Interviewer: How does a nanobody grip a surface where charged side chains, hydrophobic patches and exposed backbone lie side by side? That is the problem posed by this DUF6879 domain-containing protein from Actinomycetes.

The target is: MFESFQRTISEHLDRPSYHEDFRRHYESGIRFLKKLERGQNFKERGFPSWEAFAAGEWDRALSLIEEKREIYAGQFQKAAELGILERRLRVVQFPVTPYVQWELFVLRLRVELGDNIRVMDARKISDIEADHLVPEVVILGDEVMYEVVYDEDGNAAGANRIADQGAIEETSAGFDALYRRGEDFAEFFNREIAPLDPPMVVH

The starting nanobody, numbered sequentially along its chain, is: EVQLVESGGGVVQPGGSLRLSCVASRINLKYYTVAWYRQTPGNQRDWLATISTTGYTIYADSVKGRFTVSRDNAKNTVYLQMNSLRPEDTALYYCRDFVQGYWGQGTLVTVSS

This is the structural model for those sequences.
Amino acid sequence: MFESFQRTISEHLDRPSYHEDFRRHYESGIRFLKKLERGQNFKERGFPSWEAFAAGEWDRALSLIEEKREIYAGQFQKAAELGILERRLRVVQFPVTPYVQWELFVLRLRVELGDNIRVMDARKISDIEADHLVPEVVILGDEVMYEVVYDEDGNAAGANRIADQGAIEETSAGFDALYRRGEDFAEFFNREIAPLDPPMVVH
Amino acid sequence: EVQLVESGGGVVQPGGSLRLSCVASRINLKYYTVAWYRQTPGNQRDWLATISTTGYTIYADSVKGRFTVSRDNAKNTVYLQMNSLRPEDTALYYCRDFVQGYWGQGTLVTVSS
């Protein structure tokens, strides 16, 4: 399903270069954005809600998510004005990690504001993942895709930029196939996330 | 085979009202963000309004306060209520789903005296 992705040549971009390249392509007239999210633990340094979560302040972490409402609403309004279809597939492993439990509250706000997010139970794709996990990738139309890079500690470490059209096409088709199999975000959240006790996070 | 069908267009005087409908087949709209656009001849499609799966709405400045988007998931339908219509609102109106990106064929709204 993602074999070309595993073999393709890429150019590493540090975080500032990745964000600038992404912005340029996002505004270039692309028609869709696809985000496949596989990692179960990332560090969101500089995001106040994540920092409260990481400090064990669960109620404060949840309340701080609301500070992103206007930013996210503006992002989805911009996508609509540009005619960009945005979709995300979030792969979740069980037991749910503290990070994914927190992140899905952030994603709940994004869905409220018009994001198109589905959830994939990692156990349902074990055949596809026999040799490699599905990629951590953002696909911008037919122009470019980025393998999002995190270091061993979960810190953002830029992205590997991929411009090979065959790899983009195959990866995009793989995303579409998995997205069709994905579960509705609200149904997953209400069943698997909402009933959980606050996560155990130590500092 | 997914289809979006717009209806409810027509001729109306300035200051009048129309309600447009977007009916879907082969998809359940409760799971999709839907947006309304309009197009005049020779111009790009302009975004007007979006409604999320939870009922959150956003509007372009040009229609805010005059247009209201709503959904009726039991009827698999999204509506655009257009009030205080102006001659510049004359256009072909489209709905679009935000997952597959399909456009309907459009419904014509003409605002003239």

Designer: It must pair polar groups and cover hydrophobic ones without crowding either. Every structure and binding effect here is predicted, not measured.

Interviewer: The first round is Val99→Leu, in CDR3.

Designer: Predicted affinity is much lower. Valine rests against the target's Asn116, while the leucine variant cannot be placed reliably, leaving the cause unclear.

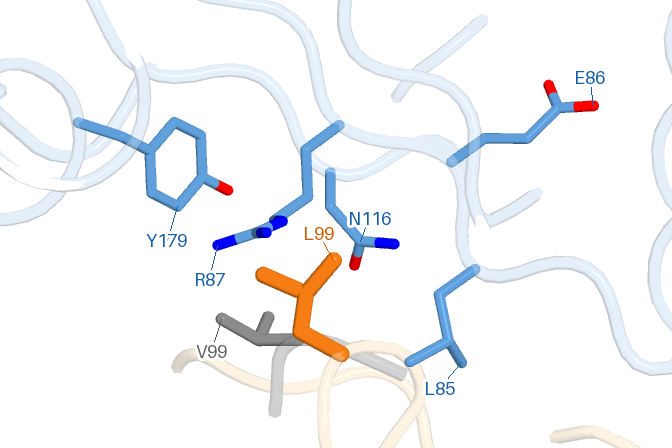
Val99→Leu overlaid on the earlier pose near Asn116, with the old side chain gray, the new orange and target residues blue. These views use one predicted model apiece and draw its polar contacts as dashes; the discussion ignores those that don't recur across predictions.

Interviewer: What about its neighbour, Gln100→Glu?

Designer: Predicted binding is improved, making this the baseline. Glutamine only grazes the target's Leu85, whereas glutamate forms a salt bridge with its Arg87. Adding a complementary charge at similar size probably explains the gain.

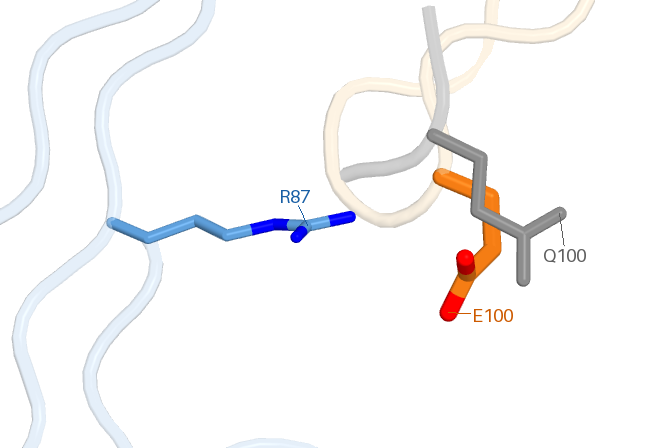
Gln100→Glu with target Arg87.

Interviewer: And Thr33→Asn, in CDR1?

Designer: Predicted binding is essentially unchanged, so threonine stays. Asparagine keeps the hydrogen bond to the target's Gly114 backbone and adds one to Asn116, but the binder's Glu100 loses its salt bridge, perhaps cancelling the benefit.

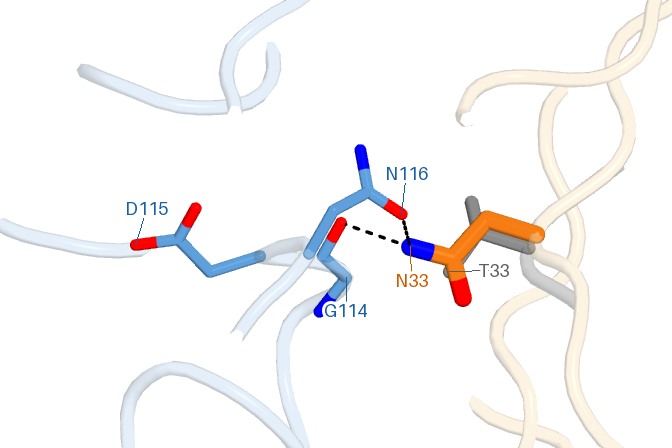
Thr33→Asn with target Gly114 and Asn116.

Interviewer: Next comes Tyr31→Asn + Gly101→Asn.

Designer: The pair is predicted to bind far more weakly. Tyr31 in CDR1 lies against the target's Asp184 and hydrogen-bonds to Glu187, while Gly101 in CDR3 skims Leu85. No dependable pose emerges, and either tyrosine's reach or glycine's flexibility could be missed.

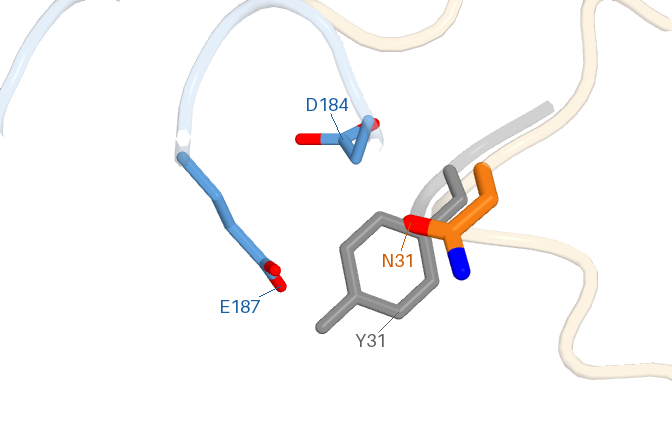
Tyr31→Asn with target Asp184 and Glu187.

Interviewer: How does Ser52→Glu fare in CDR2?

Designer: Predicted affinity is sharply lower. Serine hydrogen-bonds to the backbone of the target's Glu112. The variant's placement is uncertain, but glutamate lacks that hydroxyl and would bring negative charge toward an acidic residue.

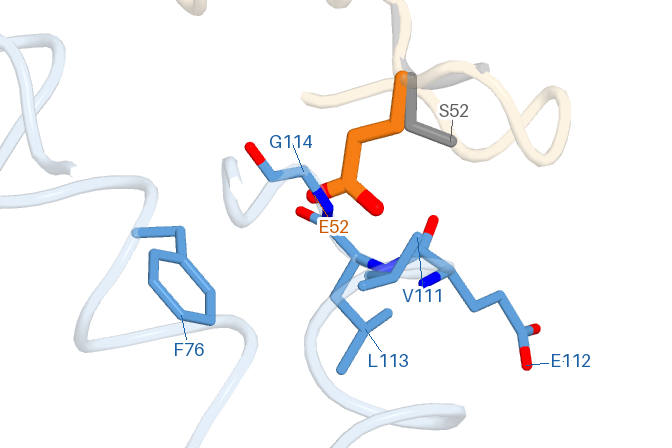
Ser52→Glu overlaid on the earlier pose near target Glu112.

Interviewer: Back in CDR3, Arg96→Asn + Phe98→His?

Designer: Predicted binding is greatly reduced. Asn96 loses arginine's hydrogen bond to the target's Gly83 backbone, and His98 keeps Leu85 but loses Ala80 and Asn116. The binder's framework residues Tyr37 and Trp47 also shed contacts and Glu100's salt bridge goes, suggesting wider loosening.

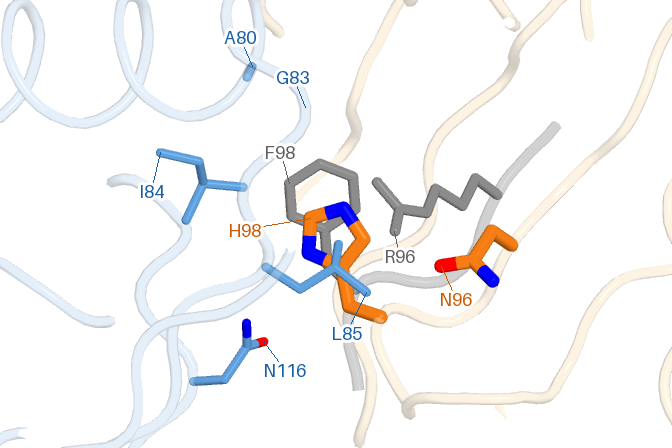
Arg96→Asn + Phe98→His with target Ala80, Gly83, Leu85 and Asn116.

Interviewer: What does Tyr56→Arg do in CDR2?

Designer: Predicted affinity is much lower. Tyrosine covers the target's Leu113, a hydrophobic contact that arginine may replace poorly, though the variant has no trustworthy pose.

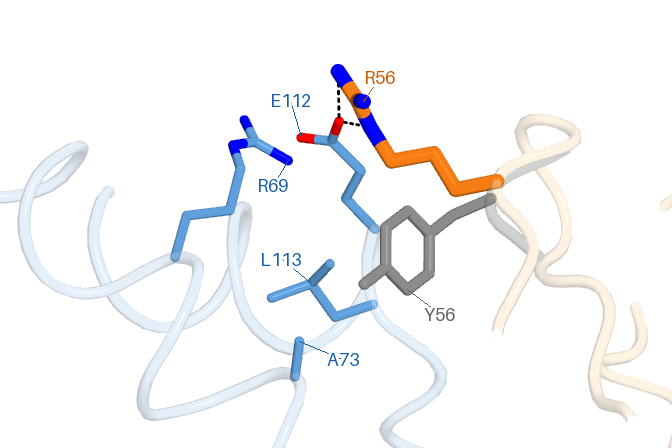
Tyr56→Arg with target Arg69, Glu112 and Leu113.

Interviewer: And Ile58→Leu, in the same loop?

Designer: It is predicted to bind more tightly and joins the baseline. Both isomers lean on Gln77 in a target helix, so the contacts don't explain the gain.

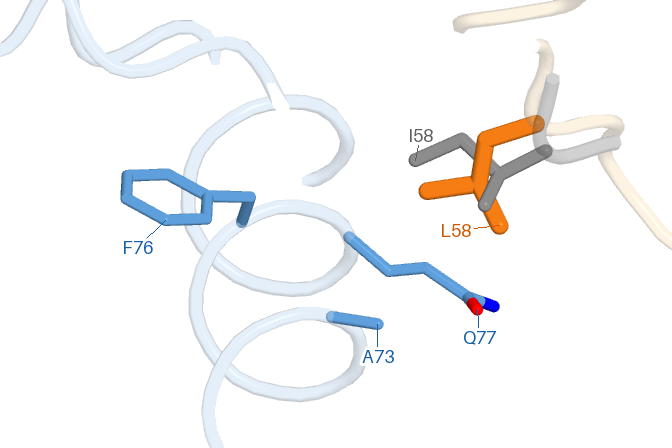
Ile58→Leu with target Ala73, Phe76 and Gln77.

Interviewer: What happens with Ser52→Gly?

Designer: Predicted binding is strongly reduced. The hydrogen bond to the target's Glu112 backbone disappears, and a new contact between the binder's Val99 and target Tyr179 doesn't compensate. With both glycine and glutamate faring badly, serine's small hydroxyl looks important.

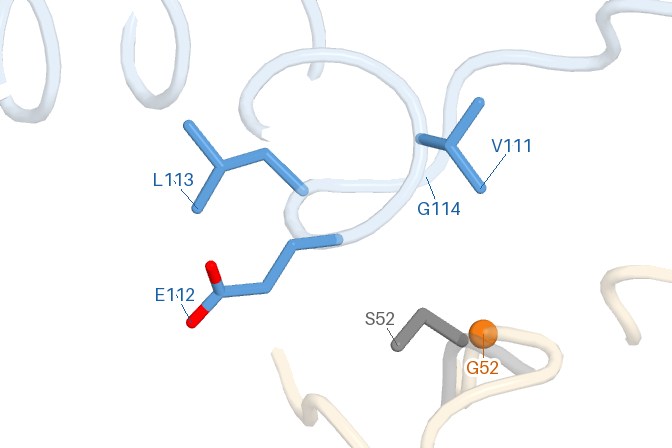
Ser52→Gly with target Glu112.

Interviewer: Now Thr33→Asn + Thr54→Ala.

Designer: Predicted affinity is higher, and both are kept. Asn33 again adds a hydrogen bond to the target's Asn116. Ala54 in CDR2 still touches Glu112 but gives up threonine's bond to its backbone, and the binder's Val99 loses a backbone bond to Arg87. Asn33 alone was neutral earlier, so alanine or the combination may be responsible.

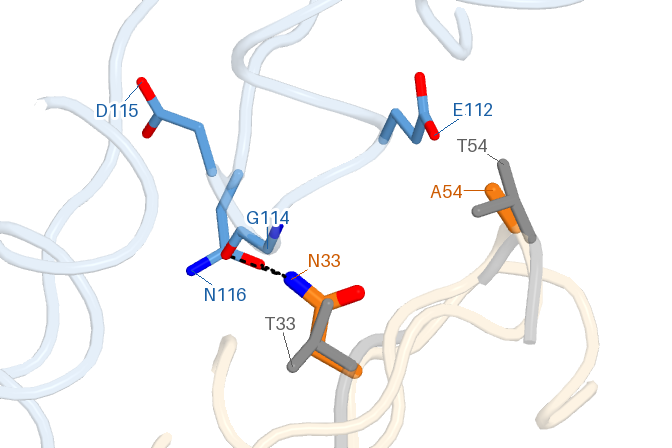
Thr33→Asn + Thr54→Ala with target Glu112, Gly114 and Asn116.

Interviewer: What of Tyr32→Ser + Glu100→Arg?

Designer: That design is predicted to bind much more weakly, and its docking is unresolved. Tyr32 in CDR1 and Glu100 both brush the target's Arg118, and Glu100 by now lacks its salt bridge. Arginine could be repelled here, but removing the aromatic ring may also matter.

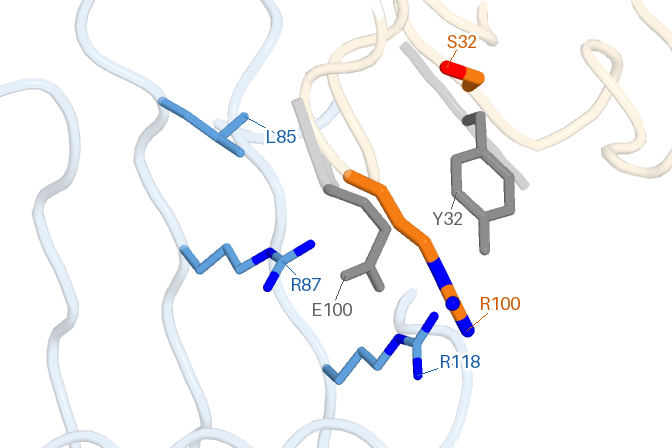
Tyr32→Ser + Glu100→Arg with target Arg87 and Arg118.

Interviewer: And Phe98→Val + Val99→Lys?

Designer: Predicted binding is severely reduced, again without a reliable pose. Phe98 spans the target's Ala80 and Leu85, and Val99 meets Asn116. Valine might be too short at 98, or lysine unwelcome near the target's arginines.

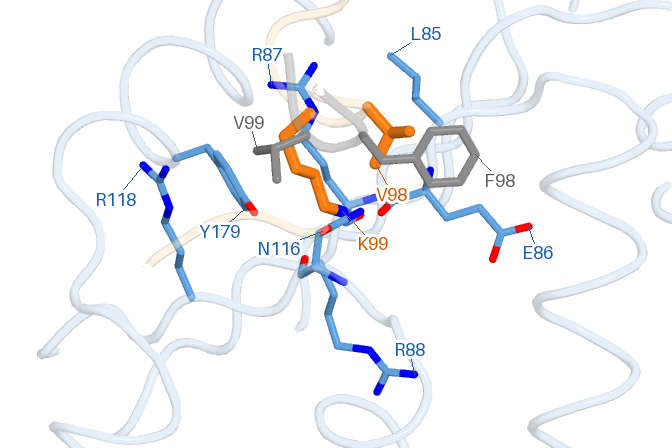
Phe98→Val + Val99→Lys overlaid on the earlier pose near target Leu85, Arg87 and Asn116.

Interviewer: The next round is Val34→Met + Phe98→Gln.

Designer: Predicted binding is improved, and both enter the baseline. Position 34 in CDR1 stays off the target. Gln98 lets go of Ala80 but retains Leu85 and the backbone hydrogen bond to Asn116. The binder's Asn33 gains a bond to the Asp115 backbone, while its Val99 trades touching Asn116 for a backbone bond to Arg87. The loops may settle differently, through either edit.

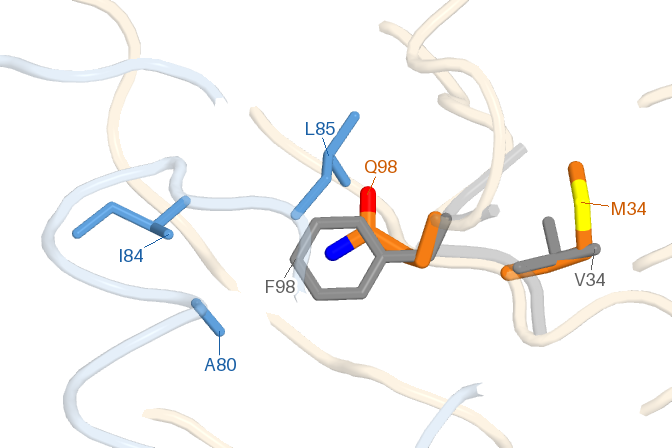
Val34→Met + Phe98→Gln, showing target Ala80 and Leu85.

Interviewer: How about Tyr56→Arg + Gln98→His?

Designer: Predicted affinity is far lower. His98 keeps glutamine's contacts and adds the target's Ala80. Arg56 forms a salt bridge with Glu112, but leaves Leu113 and approaches the like-charged Arg69. Its earlier result alone makes arginine the likelier cause.

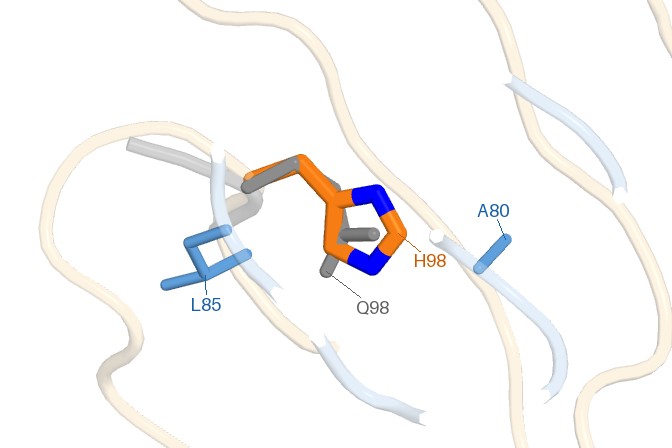
Gln98→His with target Ala80 and Leu85.

Interviewer: Then Gly55→Ser + Thr57→Pro + Val99→Leu?

Designer: The trio is predicted to bind more tightly and carries forward. Leu99 keeps the backbone bond to the target's Arg87 and nestles against Arg87, Asn116 and Tyr179, although the binder's Tyr31 fits less closely against Glu187 and Asn33 releases Asp115. Positions 55 and 57 make no lasting contact, but might stiffen CDR2. Leucine fared badly in round one, so its effect apparently depends on the surrounding sequence.

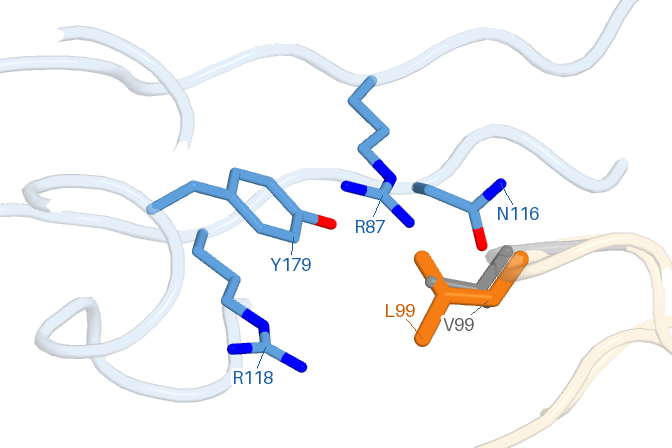
Val99→Leu with target Arg87, Asn116 and Tyr179.

Interviewer: What follows from Leu58→Gln + Gln98→Trp?

Designer: Predicted binding is reduced, so neither is kept. Gln58 hydrogen-bonds to the target's Ala73 backbone, which leucine merely approaches, and Trp98 spreads over Ala79, Ala80, Gly83, Ile84 and Leu85. The binder's Tyr31 regains its fit against Glu187, but Glu100 loses a backbone bond to target Arg31. Burying a polar amide or accommodating the bulky ring may cost more than the added contacts repay.

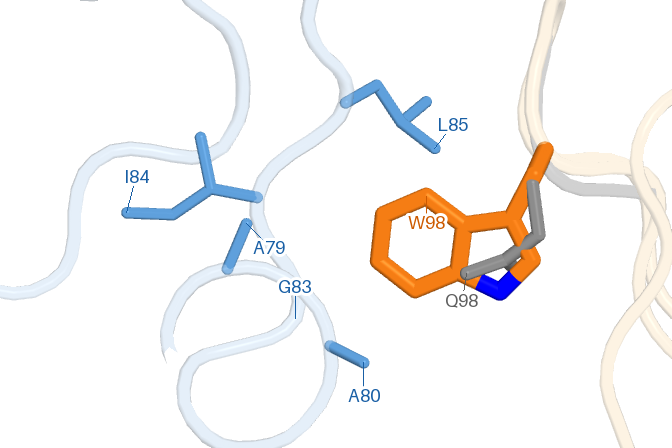
Gln98→Trp with target Ala79, Ala80, Gly83, Ile84 and Leu85.

Interviewer: And Leu58→Met?

Designer: Predicted binding is about unchanged, and leucine stays. Methionine sits more closely against the target's Ala73 and Phe76, but ordering its flexible chain may offset that.

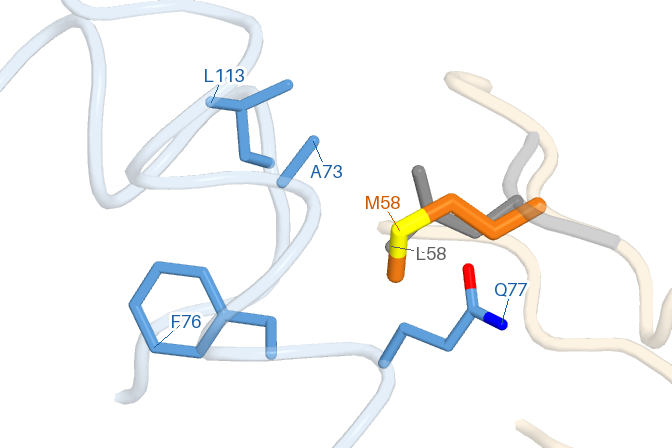
Leu58→Met with target Ala73 and Phe76.

Interviewer: Which design comes out best?

Designer: The baseline from round fifteen, with a confidently modelled interface and much higher predicted affinity than the start. It carries Thr33→Asn + Val34→Met + Thr54→Ala + Gly55→Ser + Thr57→Pro + Ile58→Leu + Phe98→Gln + Val99→Leu + Gln100→Glu.

Its sequence is: EVQLVESGGGVVQPGGSLRLSCVASRINLKYYNMAWYRQTPGNQRDWLATISTASYPLYADSVKGRFTVSRDNAKNTVYLQMNSLRPEDTALYYCRDQLEGYWGQGTLVTVSS

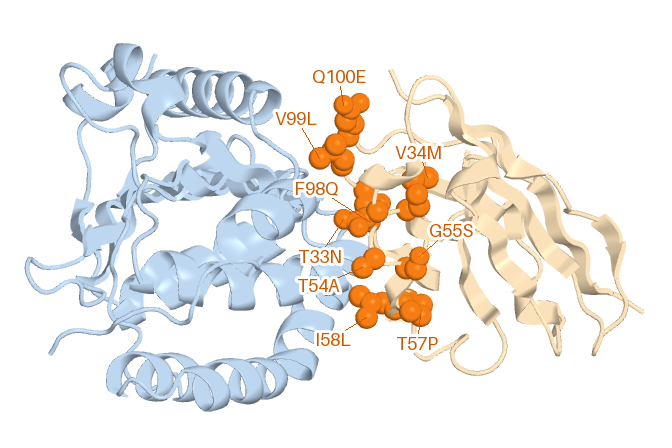
The final complex, with the target pale blue, the binder pale orange and changed side chains as orange spheres.

Interviewer: So what does this target want from a binder?

Designer: The predictions favor hydrogen bonds to its exposed backbone: binder Ser52 to target Glu112, Asn33 to Gly114, Arg96 to Gly83 and Tyr37 to Ala80. Aromatics flank these, with the binder's Tyr56 over Leu113, Trp47 against the Gln77 helix and Tyr31 reaching Glu187. The framework aromatics were never varied.

On the binder, they also favor leucine or methionine at 58 and glutamate at 100, although its salt bridge doesn't persist. Glutamine at 98 and leucine at 99 suit the later designs, where their backbones bond to the target's Asn116 and Arg87.

Avoid losing the small hydroxyl at 52 or putting arginine at 56, and be wary of positive charge at 99 and 100, tried only in pairs. Extra contacts alone don't ensure higher predicted affinity.